# Reading a nanobody interface, mutant by mutant

The surface this nanobody covers is mostly helical, with a patch of small alanine side chains flanked by polar and charged residues. It belongs to a response regulator receiver and ANTAR domain protein from Mycolicibacterium.

Target sequence: MHAPLHPDLLSRRSIDVAVGILMALRRCSEDQAFAEIAAAAHRMGLPLGEVTRALIAVADAHSGHTSHRDEALRIWGELFSEHPRR

Starting nanobody, numbered sequentially along the chain: EVQLLESGGGEVQPGGSLRLSCAASGFTFSSSNMSWYRQAPGKQREWVSTIFPDGLAFYAESVKGRFTISRDNAKNTLYLQMSSLRAEDTAVYYCAKGKTTADPFTEDDVDYWGQGTLVTVKP

Here is the predicted structure of the unmutated complex.
């Protein structure tokens, strides 16, 4: 019935990258960054992997089309424009 | 005027339990994100847990499985049930009201702080 997908293989890498992005931008702990991503995934009703890939796509100036990029822009887009590196 | 009044702190032995309470007034408690933070002597204040209006809860890794955050919206009260307490849990615990934003996991999002309640886990 269910497809035997291993979302963990791609999701773990993208989760680590997304956590690192938020730690840098919000200057917060790994736990706080993960909580933010998990809360967003819960609100969107999506697996963590899809949400983290969407966040990464917003962060990557050269990224192409990815699922849920517009929603990730609504959630995190201002971090990339209003909180430049010092 | 927003008020957050913590209670329930005290001395406890390792492995013991305590329940902290935070009585809230002066705002619409049922629509606010609420958090617990703690600060051990000589350390920076650290995030412990956050609960959303609908009861969805998040925890720092150091307390997962030992602490449970909860809320009673009818009584405007936030709780932290602490179990399996360790010496490193010794700290002043602060109730915190988040701003009306989606991301209440950092101190930048905290509107108001309580005065804190001391938890001491004896050696």
């Amino acid at each position: 019935m269910h497809a035997p997908l291993h979302p963990d293989l791609l999701s773990r890498r993208s989760i680590d990258v997304a956590v690192g992005i938020l730690m840098a931008l919000r200057r917060c702990s790994e736990d706080q960054a993960f909580a933010e991503i998990a809360a967003a995934a819960h609100r969107m009703g999506l697996p963590l992997g899809e949400v983290t890939r969407a966040l990464i796509a917003v962060a990557d100036a050269h990224s192409g089309h990815t699922s849920h990029r517009d929603e990730a822009l609504r959630i995190w887009g201002e971090l990339f424009s209003e909180h430049p590196r010092r | 005027e927003v008020q957050l009044l913590e209670s329930g702190g005290g001395e406890v032995q390792p492995g013991g339990s305590l329940r902290l309470s935070c009585a809230a007034s002066g705002f619409t408690f049922s629509s606010s994100n609420m958090s617990w933070y703690r600060q051990a002597p000589g350390k920076q204040r650290e995030w412990v847990s956050t609960i959303f209006p609908d009861g969805l809860a998040f925890y720092a890794e150091s307390v997962k499985g030992r602490f449970t955050i909860s809320r009673d919206n009818a009584k405007n009260t936030l709780y932290l049930q602490m179990s399996s307490l360790r010496a490193e849990d010794t700290a002043v615990y602060y109730c915190a009201k988040g701003k009306t934003t989606a991301d209440p996991f950092t101190e930048d999002d905290v509107d108001y702080w309580g005065q804190g309640t001391l938890v001491t886990v004896k050696p």

Every structure and binding verdict here comes from computation, not measurement.

At the start, the binder's CDR2 loop rests Phe52 on target Ala39, Leu56 on His42, and Phe58 on Ala35, Ala38 and Ala39. In CDR3, Phe105 covers target Ala35, Glu36 and Ala39 and makes a backbone hydrogen bond to Gln32. Each mutant is built on the best design so far, called the baseline, and compared with it.

## Leu56 to Ala, Asp109 to Pro

For Leu56 to Ala with Asp109 to Pro, the model expects binding to fall sharply. Leu56 lies against target His42, while Asp109 in CDR3 has no steady partner. The mutant cannot be placed reliably, so contacts offer no explanation, though proline may restrict the loop's backbone.

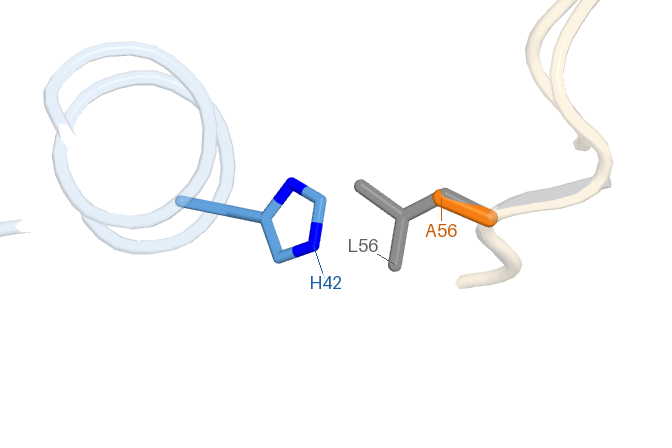
Leu56 to Ala near target His42, overlaid on the earlier pose, with the old side chain gray, the new one orange and the target blue. Throughout, dashed lines are the polar contacts of just the one model drawn; the description keeps to bonds found in a majority of the models.

## Leu56 to Ala, Asp108 to Asn

Pairing Leu56 to Ala with Asp108 to Asn increases predicted affinity. The smaller Ala56 still reaches target His42, position 108 in CDR3 makes no lasting contact either way, and binder Phe58 loses its contact with target Ala35. Nothing here clearly explains the gain or assigns it to one mutation. Both enter the baseline.

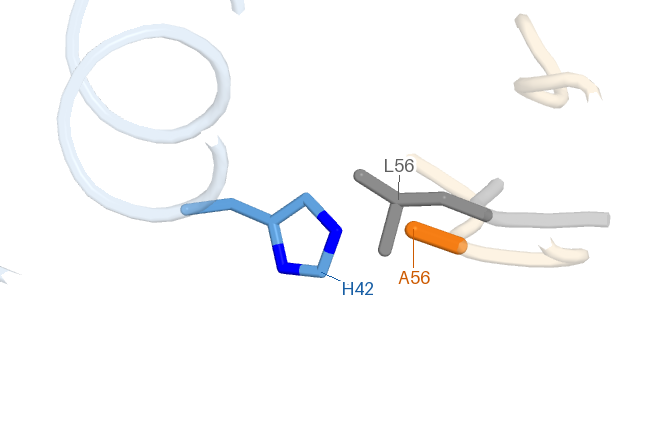
Leu56 to Ala beside target His42.

## Asp54 to Gly, Ala56 to Asn

With Asp54 to Gly and Ala56 to Asn in place, modelled binding is far weaker than the baseline's. Both original CDR2 residues meet target His42, Asp54 through a hydrogen bond. No dependable pose emerges. Glycine has no side chain to make that bond, and asparagine may fit poorly where a methyl group sat.

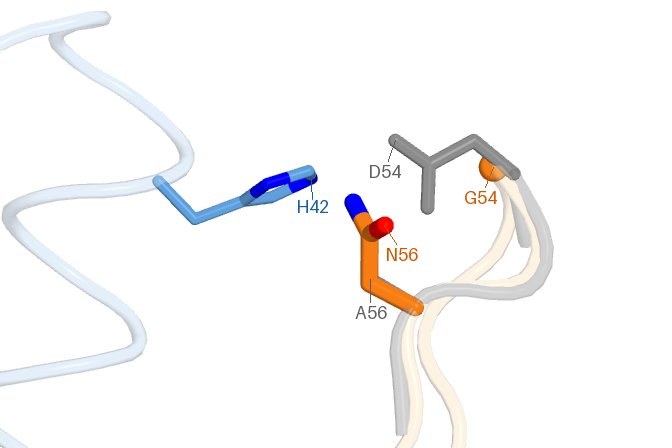
Asp54 to Gly and Ala56 to Asn near target His42, overlaid on the earlier pose.

## Phe52 to Arg, Ala56 to Arg

After Phe52 to Arg and Ala56 to Arg, the binder is expected to show a large loss in affinity. In the baseline, Phe52 lies across target Ala39, His42 and Arg43, and Ala56 touches His42. The mutant's placement is uncertain, but two long, positive side chains could crowd this patch and repel Arg43.

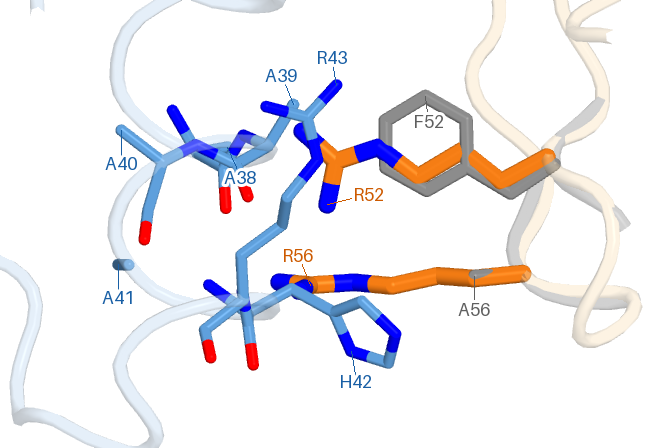
Phe52 to Arg and Ala56 to Arg on the earlier pose, with target Ala38 through Arg43.

## Phe52 to Leu, Asp54 to Phe

For the mutant combining Phe52 to Leu and Asp54 to Phe, predicted affinity falls steeply. The model finds no convincing complex. Leucine keeps position 52 hydrophobic, whereas phenylalanine at 54 puts a bulky ring in place of the hydrogen bond partner of target His42. This mutant alone cannot separate the two effects.

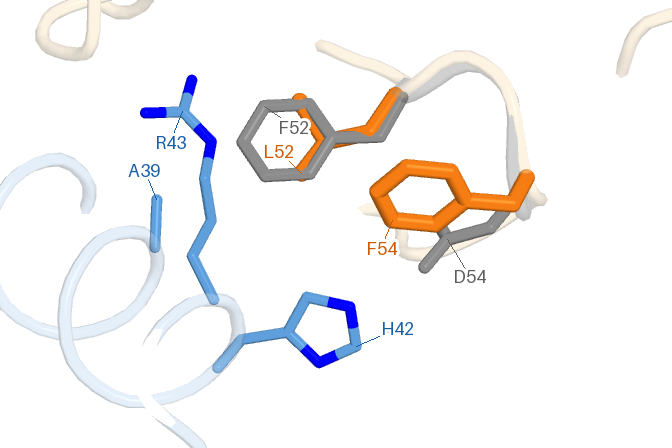
Phe52 to Leu and Asp54 to Phe on the earlier pose, with target Ala39, His42 and Arg43.

## Phe58 to Tyr, Gly98 to Tyr

For Phe58 to Tyr with Gly98 to Tyr, the model expects binding to drop heavily. Phe58 sits on target Ala38 and Ala39, while Gly98 in CDR3 has no regular contact. With no trustworthy pose, the cause is open: a hydroxyl may suit the alanines poorly, or a ring replacing glycine may distort CDR3.

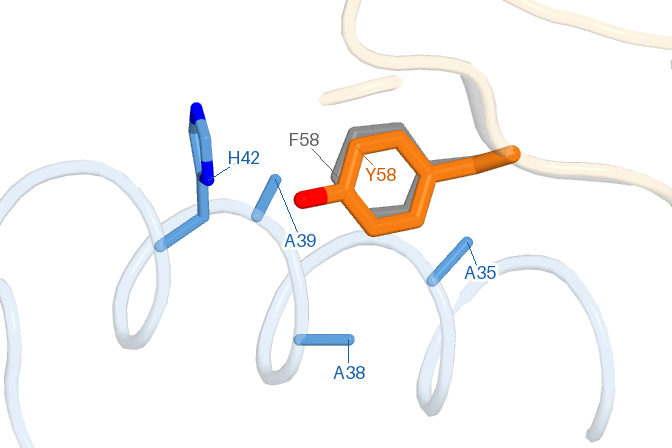
Phe58 to Tyr on the earlier pose, with target Ala35, Ala38, Ala39 and His42.

## Phe52 to Leu, Asp109 to Asn

Computed affinity increases when Phe52 to Leu comes with Asp109 to Asn. Leu52 only grazes target Ala39, His42 and Arg43, where phenylalanine made fuller contact, and position 109 brushes target Arg26 before and after. These contacts do not account for the gain, but both mutations are carried forward. Since leucine is acceptable here, Asp54 to Phe looks the likelier cause of its earlier pairing's loss.

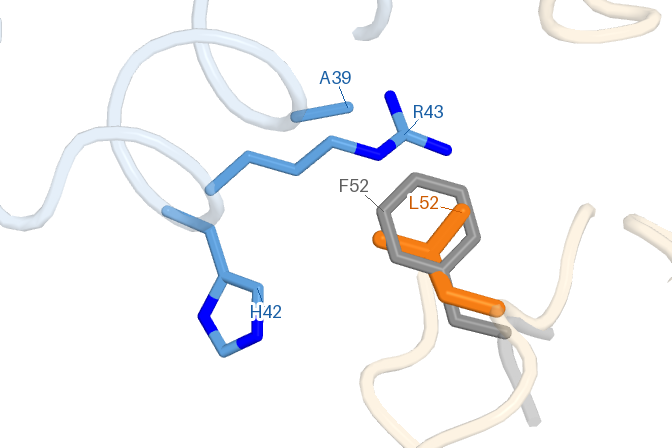
Phe52 to Leu beside target Ala39, His42 and Arg43.

## Leu52 to Ser, Phe105 to Val

With Leu52 to Ser and Phe105 to Val, predicted binding is much weaker than the baseline's. Ser52 keeps only a faint touch on target His42. Val105 retains the backbone hydrogen bond to target Gln32 and rests on Gln32, Ala35 and Glu36, but misses Ala39. Both smaller side chains thus withdraw from Ala39, a plausible reason for the loss.

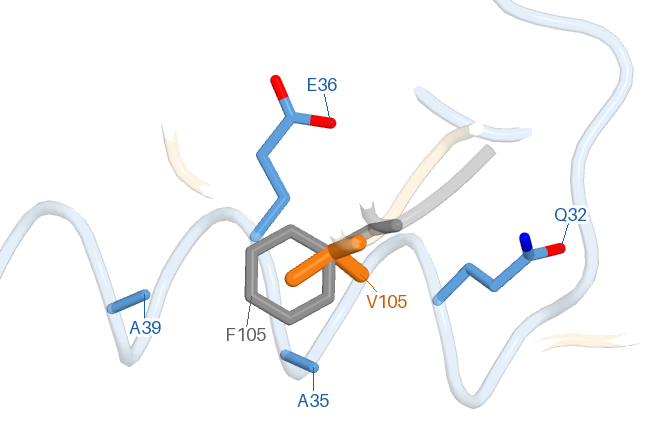
Phe105 to Val with target Gln32, Ala35, Glu36 and Ala39.

## Phe58 to Leu, Phe105 to Asn

After Phe58 to Leu and Phe105 to Asn, the binder is predicted to lose a great deal of affinity. Between them, the two rings cover target Ala35, Ala38 and Ala39. The mutant has no reliable docking, perhaps because a smaller side chain and a polar one cannot bury that nonpolar patch.

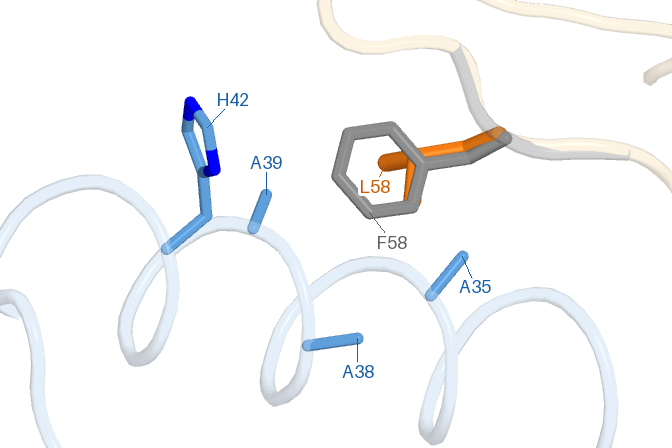
Phe58 to Leu on the earlier pose, with target Ala35, Ala38, Ala39 and His42.

## Phe58 to Ile

For the Phe58 to Ile mutant, modelled affinity falls far below the baseline's. This lone CDR2 change removes the ring from target Ala38 and Ala39 and leaves the binding arrangement uncertain. Isoleucine is also hydrophobic, so the likely issue is shape: a broad, flat ring can cover small alanines in a way a short, branched chain may not.

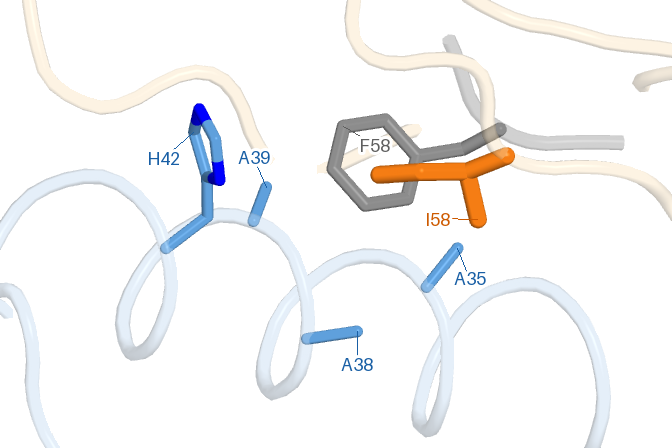
Phe58 to Ile with target Ala35, Ala38, Ala39 and His42.

## Phe105 to Ile, Asn109 to Ser

For Phe105 to Ile with Asn109 to Ser, the model expects binding to fall. Ile105 keeps the backbone bond to target Gln32 and the contacts with Ala35 and Glu36 but, like valine, loses Ala39. Ser109 gives up a marginal contact with target Arg26. Shorter reach at 105 is a reasonable suspect, though either CDR3 mutation could contribute.

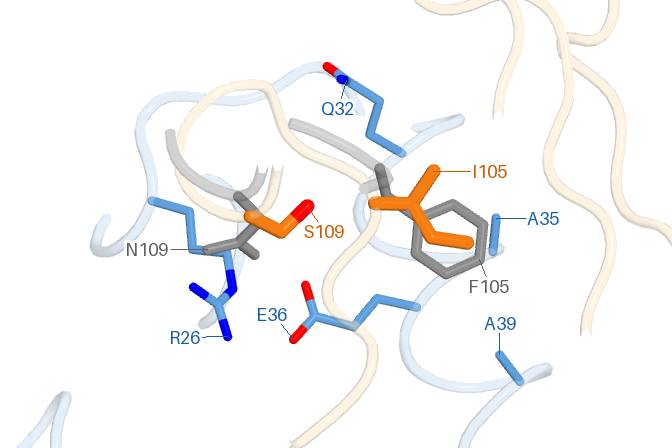
Phe105 to Ile and Asn109 to Ser with target Arg26, Gln32, Ala35, Glu36 and Ala39.

## Asn33 to Phe, Asn109 to Tyr

Predicted affinity decreases greatly with Asn33 to Phe and Asn109 to Tyr. In the baseline, Asn33 in CDR1 hydrogen bonds to target Arg43, and Asn109 just reaches target Arg26. The model cannot settle on a pose for the mutant. One or both rings may be too large for their surroundings.

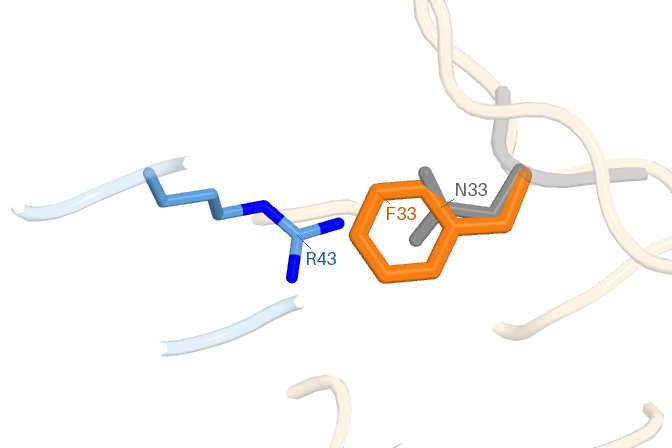
Asn33 to Phe near target Arg43, overlaid on the earlier pose.

## Asn33 to Ala

With Asn33 to Ala alone, computed binding is stronger, and this mutant becomes the baseline. The hydrogen bond to target Arg43 gives way to a glancing contact, so that bond appears dispensable. A smaller residue may leave Arg43 more room, which would also fit the loss seen when phenylalanine occupies this position.

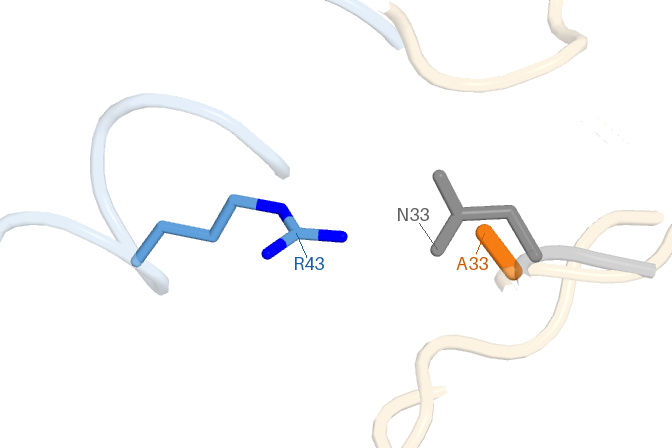
Asn33 to Ala beside target Arg43.

## Asp54 to Thr, Asp103 to Gln

After Asp54 to Thr and Asp103 to Gln, a large loss in affinity is expected. Asp54 leans on target His42 and hydrogen bonds to it, while Asp103 in CDR3 forms a salt bridge with target Arg43. The mutant yields no credible pose. Removing both negative charges probably weakens the hold on this end of the site, though their shares are unknown.

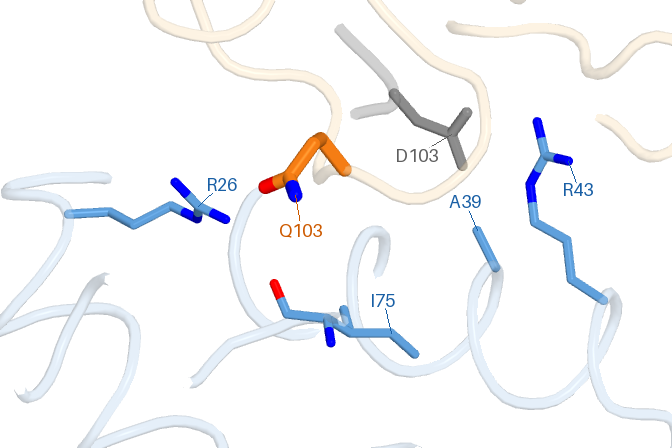
Asp103 to Gln on the earlier pose, with target Arg26, Ala39, Arg43 and Ile75.

## Ala33 to Tyr, Leu52 to Asn

For the mutant carrying Ala33 to Tyr and Leu52 to Asn, predicted affinity falls a long way. In the current baseline, Ala33 skims target Arg43 and Leu52 sits against Ala39, His42 and Arg43. The new contacts cannot be read with confidence, but bulk at 33 and polarity at 52 each echo an earlier losing pair.

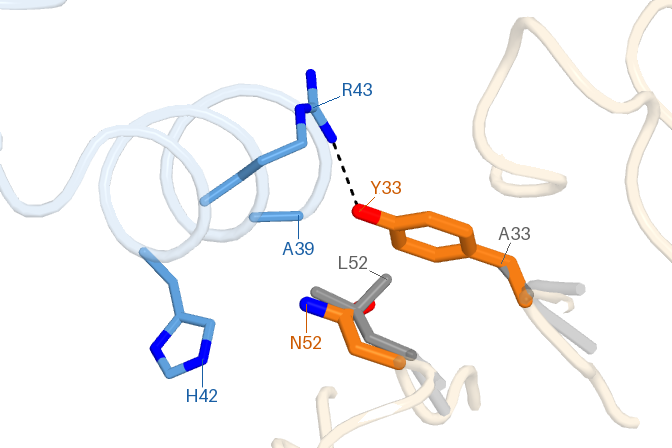
Ala33 to Tyr and Leu52 to Asn with target Ala39, His42 and Arg43.

## Pro53 to Glu

For Pro53 to Glu, the model expects binding to hold about level. Pro53 in CDR2 hardly meets target Arg43, whereas Glu53 forms a salt bridge with it. The cost of stripping water from the charges, or of losing proline's rigidity, may cancel the benefit. The baseline keeps proline.

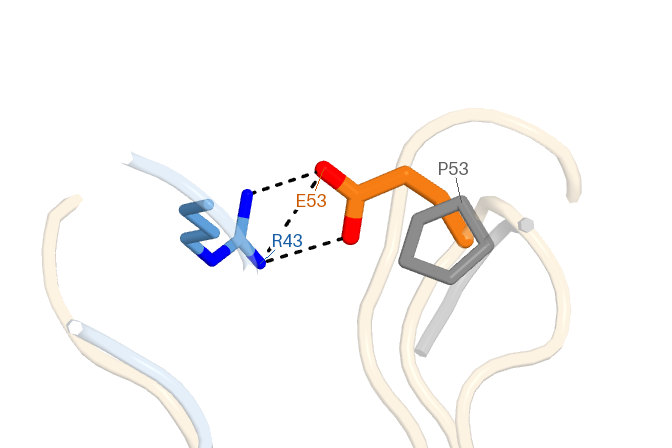
Pro53 to Glu beside target Arg43.

## The best design and what the target wants

The top-ranked design carries Asn33 to Ala, Phe52 to Leu, Leu56 to Ala, Asp108 to Asn and Asp109 to Asn. Its predicted binding is far better than the start's, with moderate confidence in the modelled interface.

Final sequence: EVQLLESGGGEVQPGGSLRLSCAASGFTFSSSAMSWYRQAPGKQREWVSTILPDGAAFYAESVKGRFTISRDNAKNTLYLQMSSLRAEDTAVYYCAKGKTTADPFTENNVDYWGQGTLVTVKP

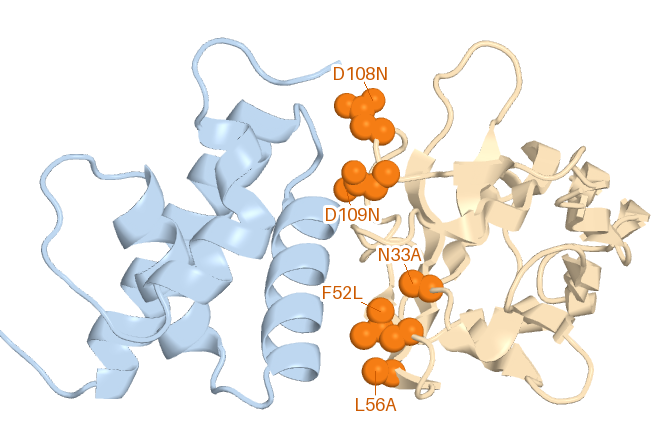
The whole final complex, with the target pale blue, the binder pale orange and side chains that differ from the start as orange spheres.

The predictions favor hydrophobic cover for the target's alanines, supplied by binder Phe58, Phe105 and Leu52. The case for phenylalanine is clearest at 58, where a single mutation tests it. Beside that patch, they favor aspartates at 54 and 103, facing target His42 and Arg43, and small alanines at 33 and 56, although of these four only position 33 is changed on its own.

Three untested binder residues complete the interface. Framework Trp47 lies against target Asp31, Gln32 and Ala35, framework Glu61 makes a backbone hydrogen bond to Asp31 despite their like charges, and Thr106 in CDR3 meets target Arg26 and Cys28.

The predictions disfavor designs that shrink either phenylalanine, remove those aspartates, or put a polar residue at 52 or 56, a ring at 33 or proline at 109, with most of that evidence coming from paired mutations. An extra hydrogen bond or salt bridge to target Arg43 does not by itself promise a predicted gain.